The antibody Fv studied here covers a patch of loops and neighbouring strands on a blue (type 1) copper domain-containing protein from Myxococcota. This surface mixes aromatic rings, proline and glycine with polar and acidic side chains. All structures and binding effects below are computed predictions, and none is an experimental finding.

Target sequence: MRLPLALSVLLATTACGGDDGGGTAVDAPSSTVARVQCGGATIAGTVTAPGFAFTPMATTISVGQVVQFMMPATHNAISDEGLFTADFNATVCYRFDAARTYPFHCGPHGFTGTIVVQ

Starting antibody: VH: EVQLVESGGGLVQPGGSLRLSCAASGYTFSDYTIHWVRQAPGKGLEWIGGIFPRNGRTIFSPKFKGRFTISADTSKNTAYLQMNSLRAEDTAVYYCARMKEPMAFDYWGQGTLVTVSS VL: DIQMTQSPSSLSASVGDRVTITCRASSSSIYNYLHWYQQKPGKAPKLLIYSTSSLQSGVPSRFSGSRSGTDFTLTISSLQPEDFATYYCQQGYDYRTGYTFGQGTKVEIK

Predicted starting complex, target first:
Amino acid sequence: MRLPLALSVLLATTACGGDDGGGTAVDAPSSTVARVQCGGATIAGTVTAPGFAFTPMATTISVGQVVQFMMPATHNAISDEGLFTADFNATVCYRFDAARTYPFHCGPHGFTGTIVVQ
Amino acid sequence: EVQLVESGGGLVQPGGSLRLSCAASGYTFSDYTIHWVRQAPGKGLEWIGGIFPRNGRTIFSPKFKGRFTISADTSKNTAYLQMNSLRAEDTAVYYCARMKEPMAFDYWGQGTLVTVSS
Amino acid sequence: DIQMTQSPSSLSASVGDRVTITCRASSSSIYNYLHWYQQKPGKAPKLLIYSTSSLQSGVPSRFSGSRSGTDFTLTISSLQPEDFATYYCQQGYDYRTGYTFGQGTKVEIK
């Protein structure tokens, strides 16, 4: 399993949205989404992709809860803002510490999903 | 039966523009990405980019981003390749292809020839 | 980008021969996302093998694929006259720098 190393804040990180799967600490500091070990975590939602769609398409959780991404060989999950990734064939977990919506997509195929943190 | 049919190729002068079409049938168009791949005479295959028709999201080889754009019209089951600022080295047969999981191209059109010559 | 280097560039073989074609990836990070295509003159490529070793529907079982490290192999167990073609490998993992194809291997019937 590999995480993108592009967690760095884009230098044009002000209100400008950038096209990269790696610019994470732009306007959403990396402290708001944290990679955690899936073992020992209480999983509040699980995202899969059995077809050309994320299941569920929207995952609603509370601040501080953990989402597990279980990606098949055929799809990955890439944060639109560069804040998290789940590679092909990976199971990874992230804790979301800010109340907002986090959009993501499959890199090769473009279908979208959201983590809705309330 | 899955079919892809390219059209719109022809002779164009350097610096010109051309739009290619890829008409798809025999499957649910909005469920699969459509990609453009070209082959210069006597040469190998080169991936250009692709589109997910359901939401219009594209991916591109960095080589072509900016000069070429890809779009789709789901009411016509058709994808398009807009090529601008054409150069002699853009002379090729242009194929459209449907992407199969995991990121292989399972159905191809028969191609359309673009010749860029003064 | 991830370079795919095929060998040999061409070969001649007789009907019935066992033929192997190798595709080397410049990075192990492509995992099993390696696919093989056959292209006959004047025709579009045809998918033969996907995910290293999975046979595409309608493809004869004499075709097979395997991997050792970054070396991927297409094997034709008993070459037939209709197998005269050029064969390409393609990595399907690194879409960010671009999906890439090998340069091709032309198989000629002696």

Numbering is sequential along each chain, and antibody residues are marked VH or VL. Each mutant is built on and compared with the incumbent, the best design so far, beginning with the starting antibody.

## VH M103W

In CDR-H3, VH M103W leaves predicted affinity about unchanged. VH Met103 rests against target Phe88, Pro108 and His109, and the larger tryptophan adds target Thr74. Neighbouring contacts shift both ways, with VH Phe52 notably losing target Gly110 and Phe111. Gains and losses may cancel, and methionine stays.

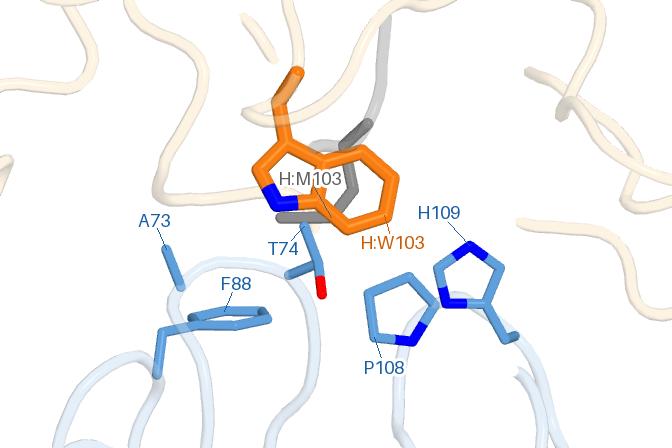
VH M103W near target Thr74, Phe88, Pro108 and His109, with the old side chain gray, the new one orange and target residues blue. Only one of the repeated predictions is pictured each time, with dashes for its possible hydrogen bonds; a bond that most other predictions lack is treated as absent in the text.

## VL Y33R

VL Y33R, in CDR-L1, is predicted to weaken binding. VL Tyr33 hydrogen-bonds to the backbone of target Ala73 and lies against both Ala73 and Phe88. Arginine preserves the bond but loses the packing, and VH Pro102 parts from target Thr74. Despite new contacts elsewhere, a flexible, charged side chain seems a poor replacement for the ring.

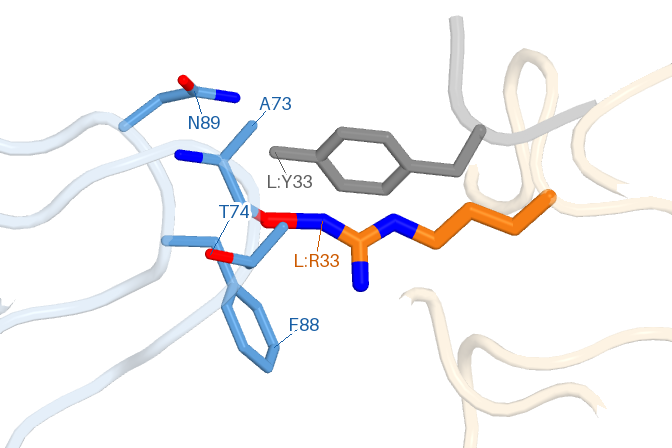
VL Y33R beside target Ala73, Thr74, Phe88 and Asn89.

## VL Y93M

The CDR-L3 substitution VL Y93M is predicted to be very harmful. VL Tyr93 hydrogen-bonds to target Asp87 while leaning on Asp87 and Phe88. The mutant cannot be placed reliably, so its contacts are unknown. Methionine has neither a hydroxyl nor a ring, and either loss could matter.

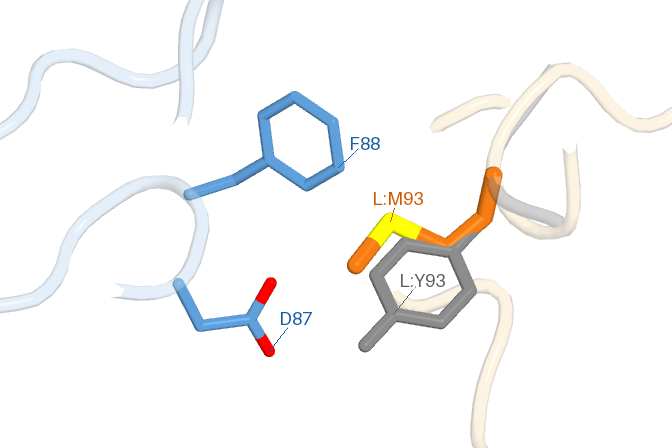
VL Y93M laid onto the incumbent's pose, near target Asp87 and Phe88.

## VH T33F + VL Y95F

Predicted affinity decreases sharply with VH T33F + VL Y95F. In the incumbent, VH Thr33 of CDR-H1 touches target His109, while VL Tyr95 of CDR-L3 hydrogen-bonds to target Asn76 and covers Gly107 and Pro108. No dependable complex emerges for the mutant. Crowding at His109 and removal of the tyrosine hydroxyl are both plausible causes, and this pair cannot separate them.

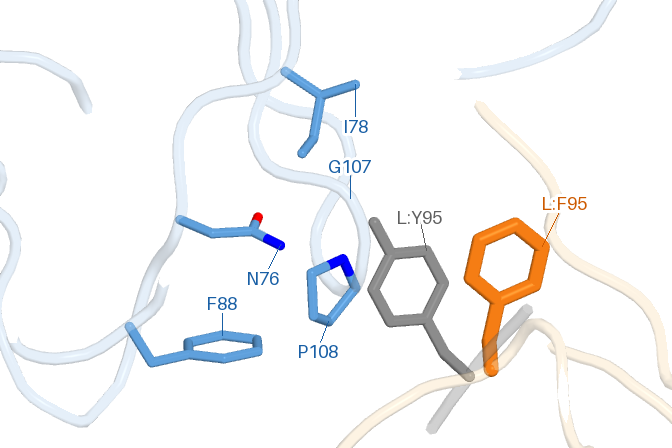
VL Y95F laid onto the incumbent's pose, near target Asn76, Gly107 and Pro108.

## VH E101Y

VH E101Y, in CDR-H3, is predicted to be harmless but brings no benefit. VH Glu101 contacts target Thr74. Tyrosine also reaches target Phe88, Pro108 and His109, hydrogen-bonding to the last, but the antibody adopts a different pose. Extra contacts at one residue need not improve the whole interface, and glutamate is retained.

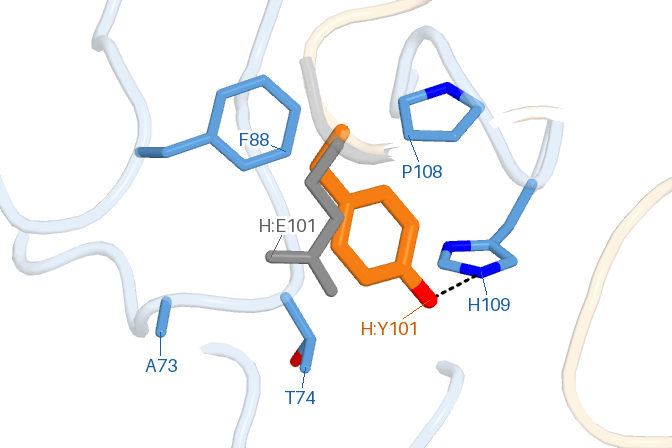
VH E101Y near target Thr74, Phe88, Pro108 and His109, with the old antibody laid onto the new pose.

## VH D31E

By the score, VH D31E is level with the incumbent. Either acidic side chain at this CDR-H1 position only grazes target Phe52, so the added length probably has little to act on. VH Met103 loses contact with target His109 without evident cost. The incumbent stands.

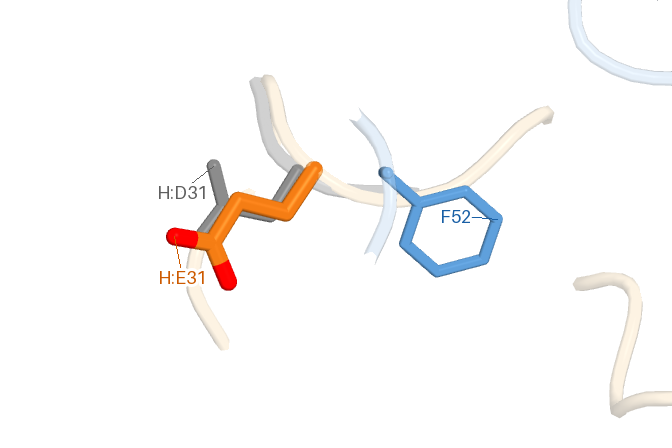
VH D31E beside target Phe52.

## VH E101D + VL Y95W

The mutant VH E101D + VL Y95W is inferior by the score. VH Asp101 keeps the contact with target Thr74, adds Phe52, and hydrogen-bonds to Thr74, His75 and His109. VL Trp95 still covers target Gly107 and Pro108 and reaches Ile78, but gives up the bond to Asn76. VL Tyr33 also stops packing against target Ala73. These losses may outweigh the new bonds, though neither substitution can be blamed alone.

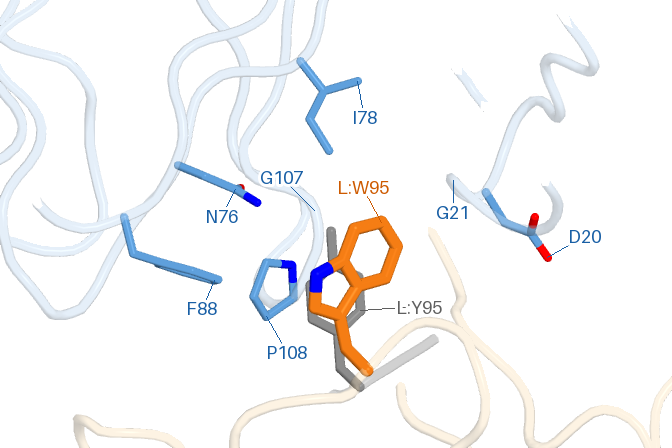
VL Y95W near target Asn76, Ile78, Gly107 and Pro108.

## VH F52L + M99L

Predicted affinity increases with VH F52L + M99L, and this mutant becomes the incumbent. In CDR-H2, VH Leu52 meets the same target residues as phenylalanine did: His109, Gly110 and Phe111. In CDR-H3, VH Leu99 brushes target Phe52 and His109 as methionine did, and now Pro108 too. Elsewhere, VH Glu101 loses target Thr74 and VH Met103 loses target His109. The leucines may fit more comfortably, but the contacts do not explain the gain, and the credit belongs to the pair.

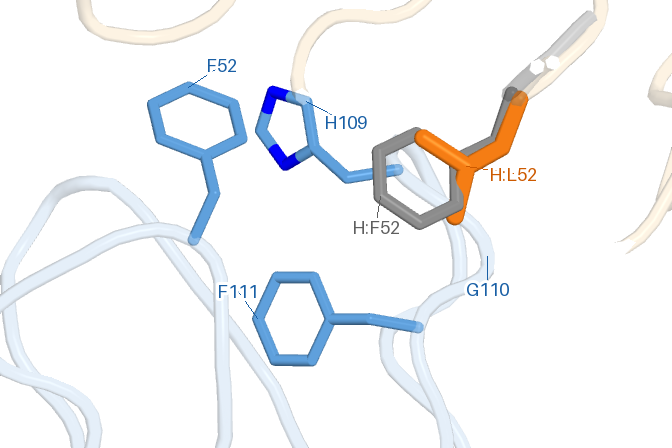
VH F52L against target His109, Gly110 and Phe111.

## VH Y32W

VH Y32W makes little difference to predicted affinity. Tyrosine and tryptophan at this CDR-H1 position both lie against target Phe52. The smaller ring apparently supplies what the contact needs, and tyrosine stays.

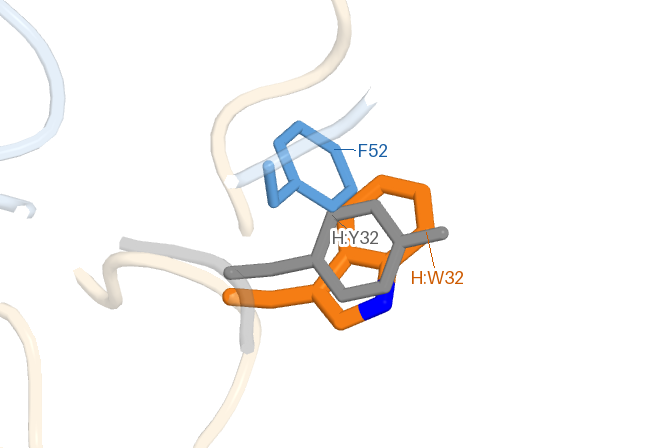
VH Y32W against target Phe52.

## VH L52S

VH L52S is predicted to weaken binding greatly. The incumbent's leucine covers target His109, Gly110 and Phe111, whereas the serine mutant has no trustworthy placement. Since phenylalanine and leucine both serve here, the position probably needs hydrophobic bulk that a small polar residue cannot provide.

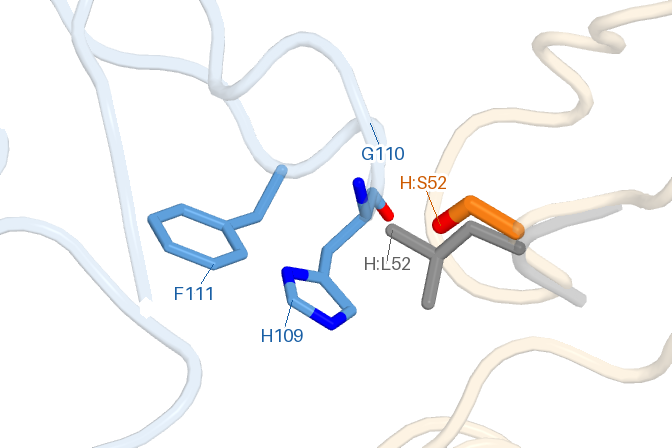
VH L52S laid onto the incumbent's pose, near target His109, Gly110 and Phe111.

## VH P102F

With VH P102F, predicted affinity increases substantially, making this the new incumbent. VH Pro102 touches target Thr74, and phenylalanine extends the contact to Ala73. Nearby in CDR-H3, VH Leu99 now sits firmly against target Pro108 and His109, and the backbone of VH Lys100 hydrogen-bonds to His109.

CDR-H2 gives some ground: VH Leu52 leaves target His109, VH Ile59 leaves target Pro108, and VH Arg54 loses its bond to the backbone of target Phe52. Proline restricts backbone geometry, so the benefit may come from letting CDR-H3 settle as well as from the added ring.

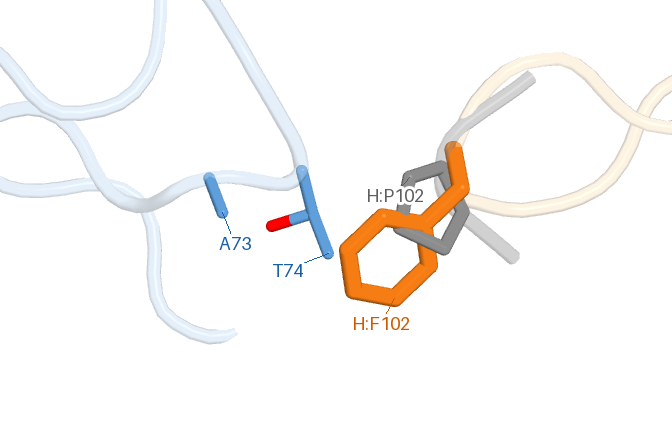
VH P102F beside target Ala73 and Thr74.

## VH R57D

The CDR-H2 substitution VH R57D is far inferior by the score. VH Arg57 forms a salt bridge with target Asp80 and lies along His105 and Gly110. Aspartate would lose that reach and bring a like charge toward Asp80. This is a plausible explanation, although the modelled complex is too uncertain to confirm it.

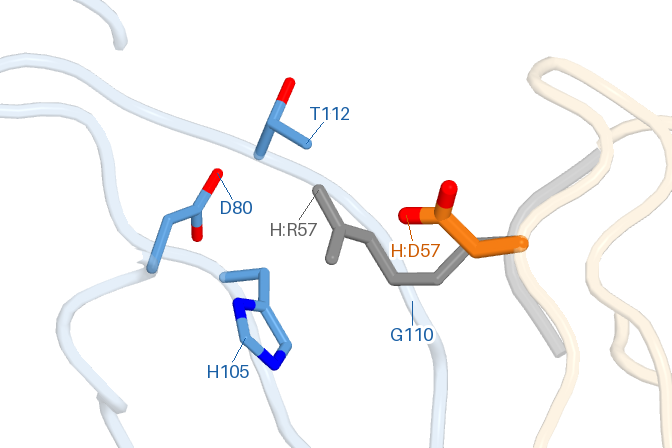
VH R57D laid onto the incumbent's pose, near target Asp80, His105 and Gly110.

## VH K100V

VH K100V is predicted to be neutral. The hydrogen bond from this CDR-H3 position to target His109 uses the antibody backbone, so valine keeps it. VL Tyr95 gains contact with target Phe88, while VH Leu99 loses target His109. The incumbent is unchanged.

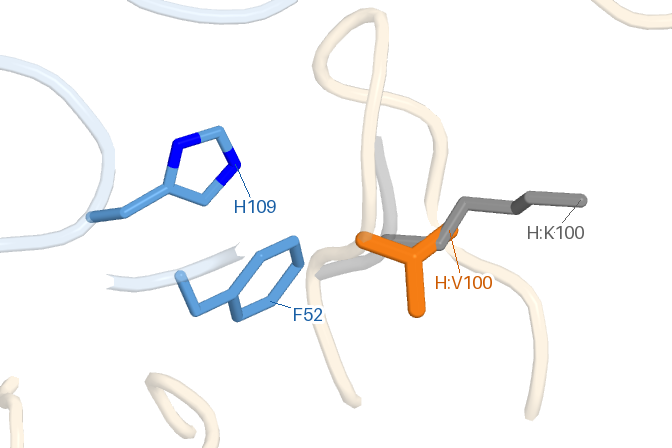
VH K100V near target Phe52 and His109, with the old antibody laid onto the new pose.

## VH R57A

VH R57A causes a large decrease in predicted affinity. Alanine can neither pair with target Asp80 nor span His105 and Gly110, and no reliable pose is found. Because an uncharged replacement also fares badly, repulsion alone is unlikely to explain the aspartate result. The arginine's charge, its reach or both appear to matter.

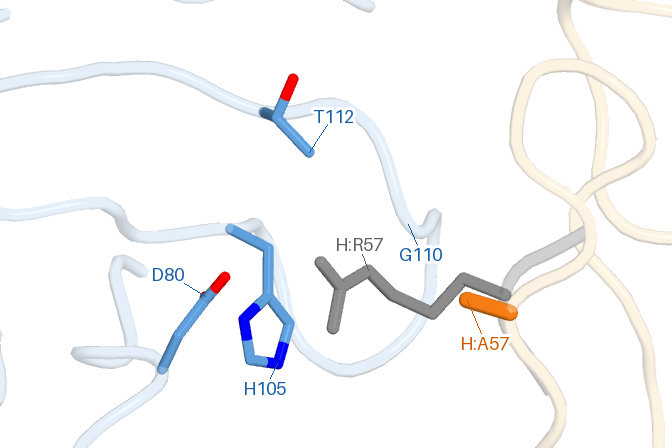
VH R57A laid onto the incumbent's pose, near target Asp80, His105 and Gly110.

## VH K100E

VH K100E is predicted to be helpful, and the mutant takes over as incumbent. Like lysine and valine, glutamate keeps the backbone bond to target His109. VL Tyr33 gains a hydrogen bond to target Asn89, while VH Leu99 loses target His109 and VH Phe102 loses target Ala73. Valine's neutral result suggests that removing the positive charge is not enough. Glutamate may help through electrostatics or loop shape, but no direct side-chain contact accounts for the gain.

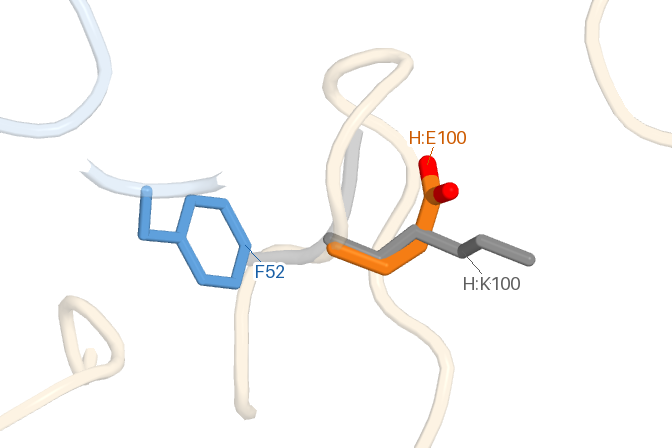
VH K100E shown with target Phe52.

## What the predictions favor

The best design overall carries VH F52L + M99L + K100E + P102F. It is far superior to the starting antibody by the score, and its interface is modelled with confidence.

Final antibody: VH: EVQLVESGGGLVQPGGSLRLSCAASGYTFSDYTIHWVRQAPGKGLEWIGGILPRNGRTIFSPKFKGRFTISADTSKNTAYLQMNSLRAEDTAVYYCARLEEFMAFDYWGQGTLVTVSS VL: DIQMTQSPSSLSASVGDRVTITCRASSSSIYNYLHWYQQKPGKAPKLLIYSTSSLQSGVPSRFSGSRSGTDFTLTISSLQPEDFATYYCQQGYDYRTGYTFGQGTKVEIK

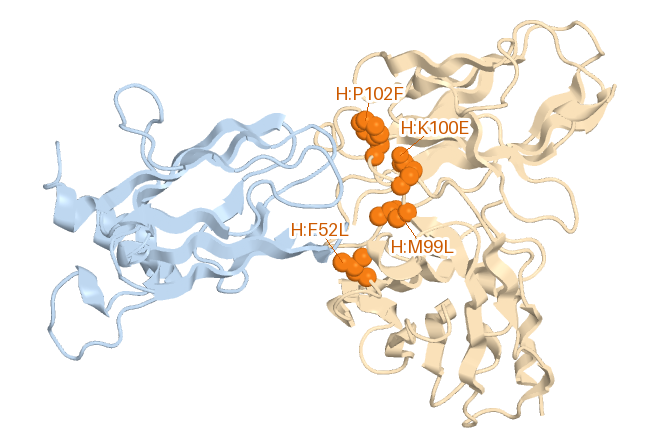
The whole final complex, with the target pale blue, the antibody pale orange and side chains that differ from the start as orange spheres.

The predictions favor hydrophobic cover for the target stretch from Pro108 to Phe111. VH Leu52 lies on Gly110 and Phe111, VH Leu99 on Pro108, and VH Met103 on Pro108, His109 and nearby Phe88. The largest single predicted gain comes from phenylalanine at VH 102, beside target Thr74, and glutamate is the preferred residue of those tried at VH 100.

Around this centre, the model favors long or aromatic side chains that both pack and make polar bonds. VH Arg57 pairs with target Asp80, VL Tyr33 bonds to target Ala73 and Asn89, and VL Tyr93 bonds to target Asp87, with both rings resting on target Phe88. VL Tyr95, bonded to target Asn76, also looks worth keeping, though it is only ever changed alongside another residue.

The changes to avoid are a short or acidic residue at VH 57, a small polar one at VH 52, and loss of the tyrosines at VL 33 and VL 93. Simply enlarging the side chain at VH 31, 32, 101 or 103 brings no predicted advantage.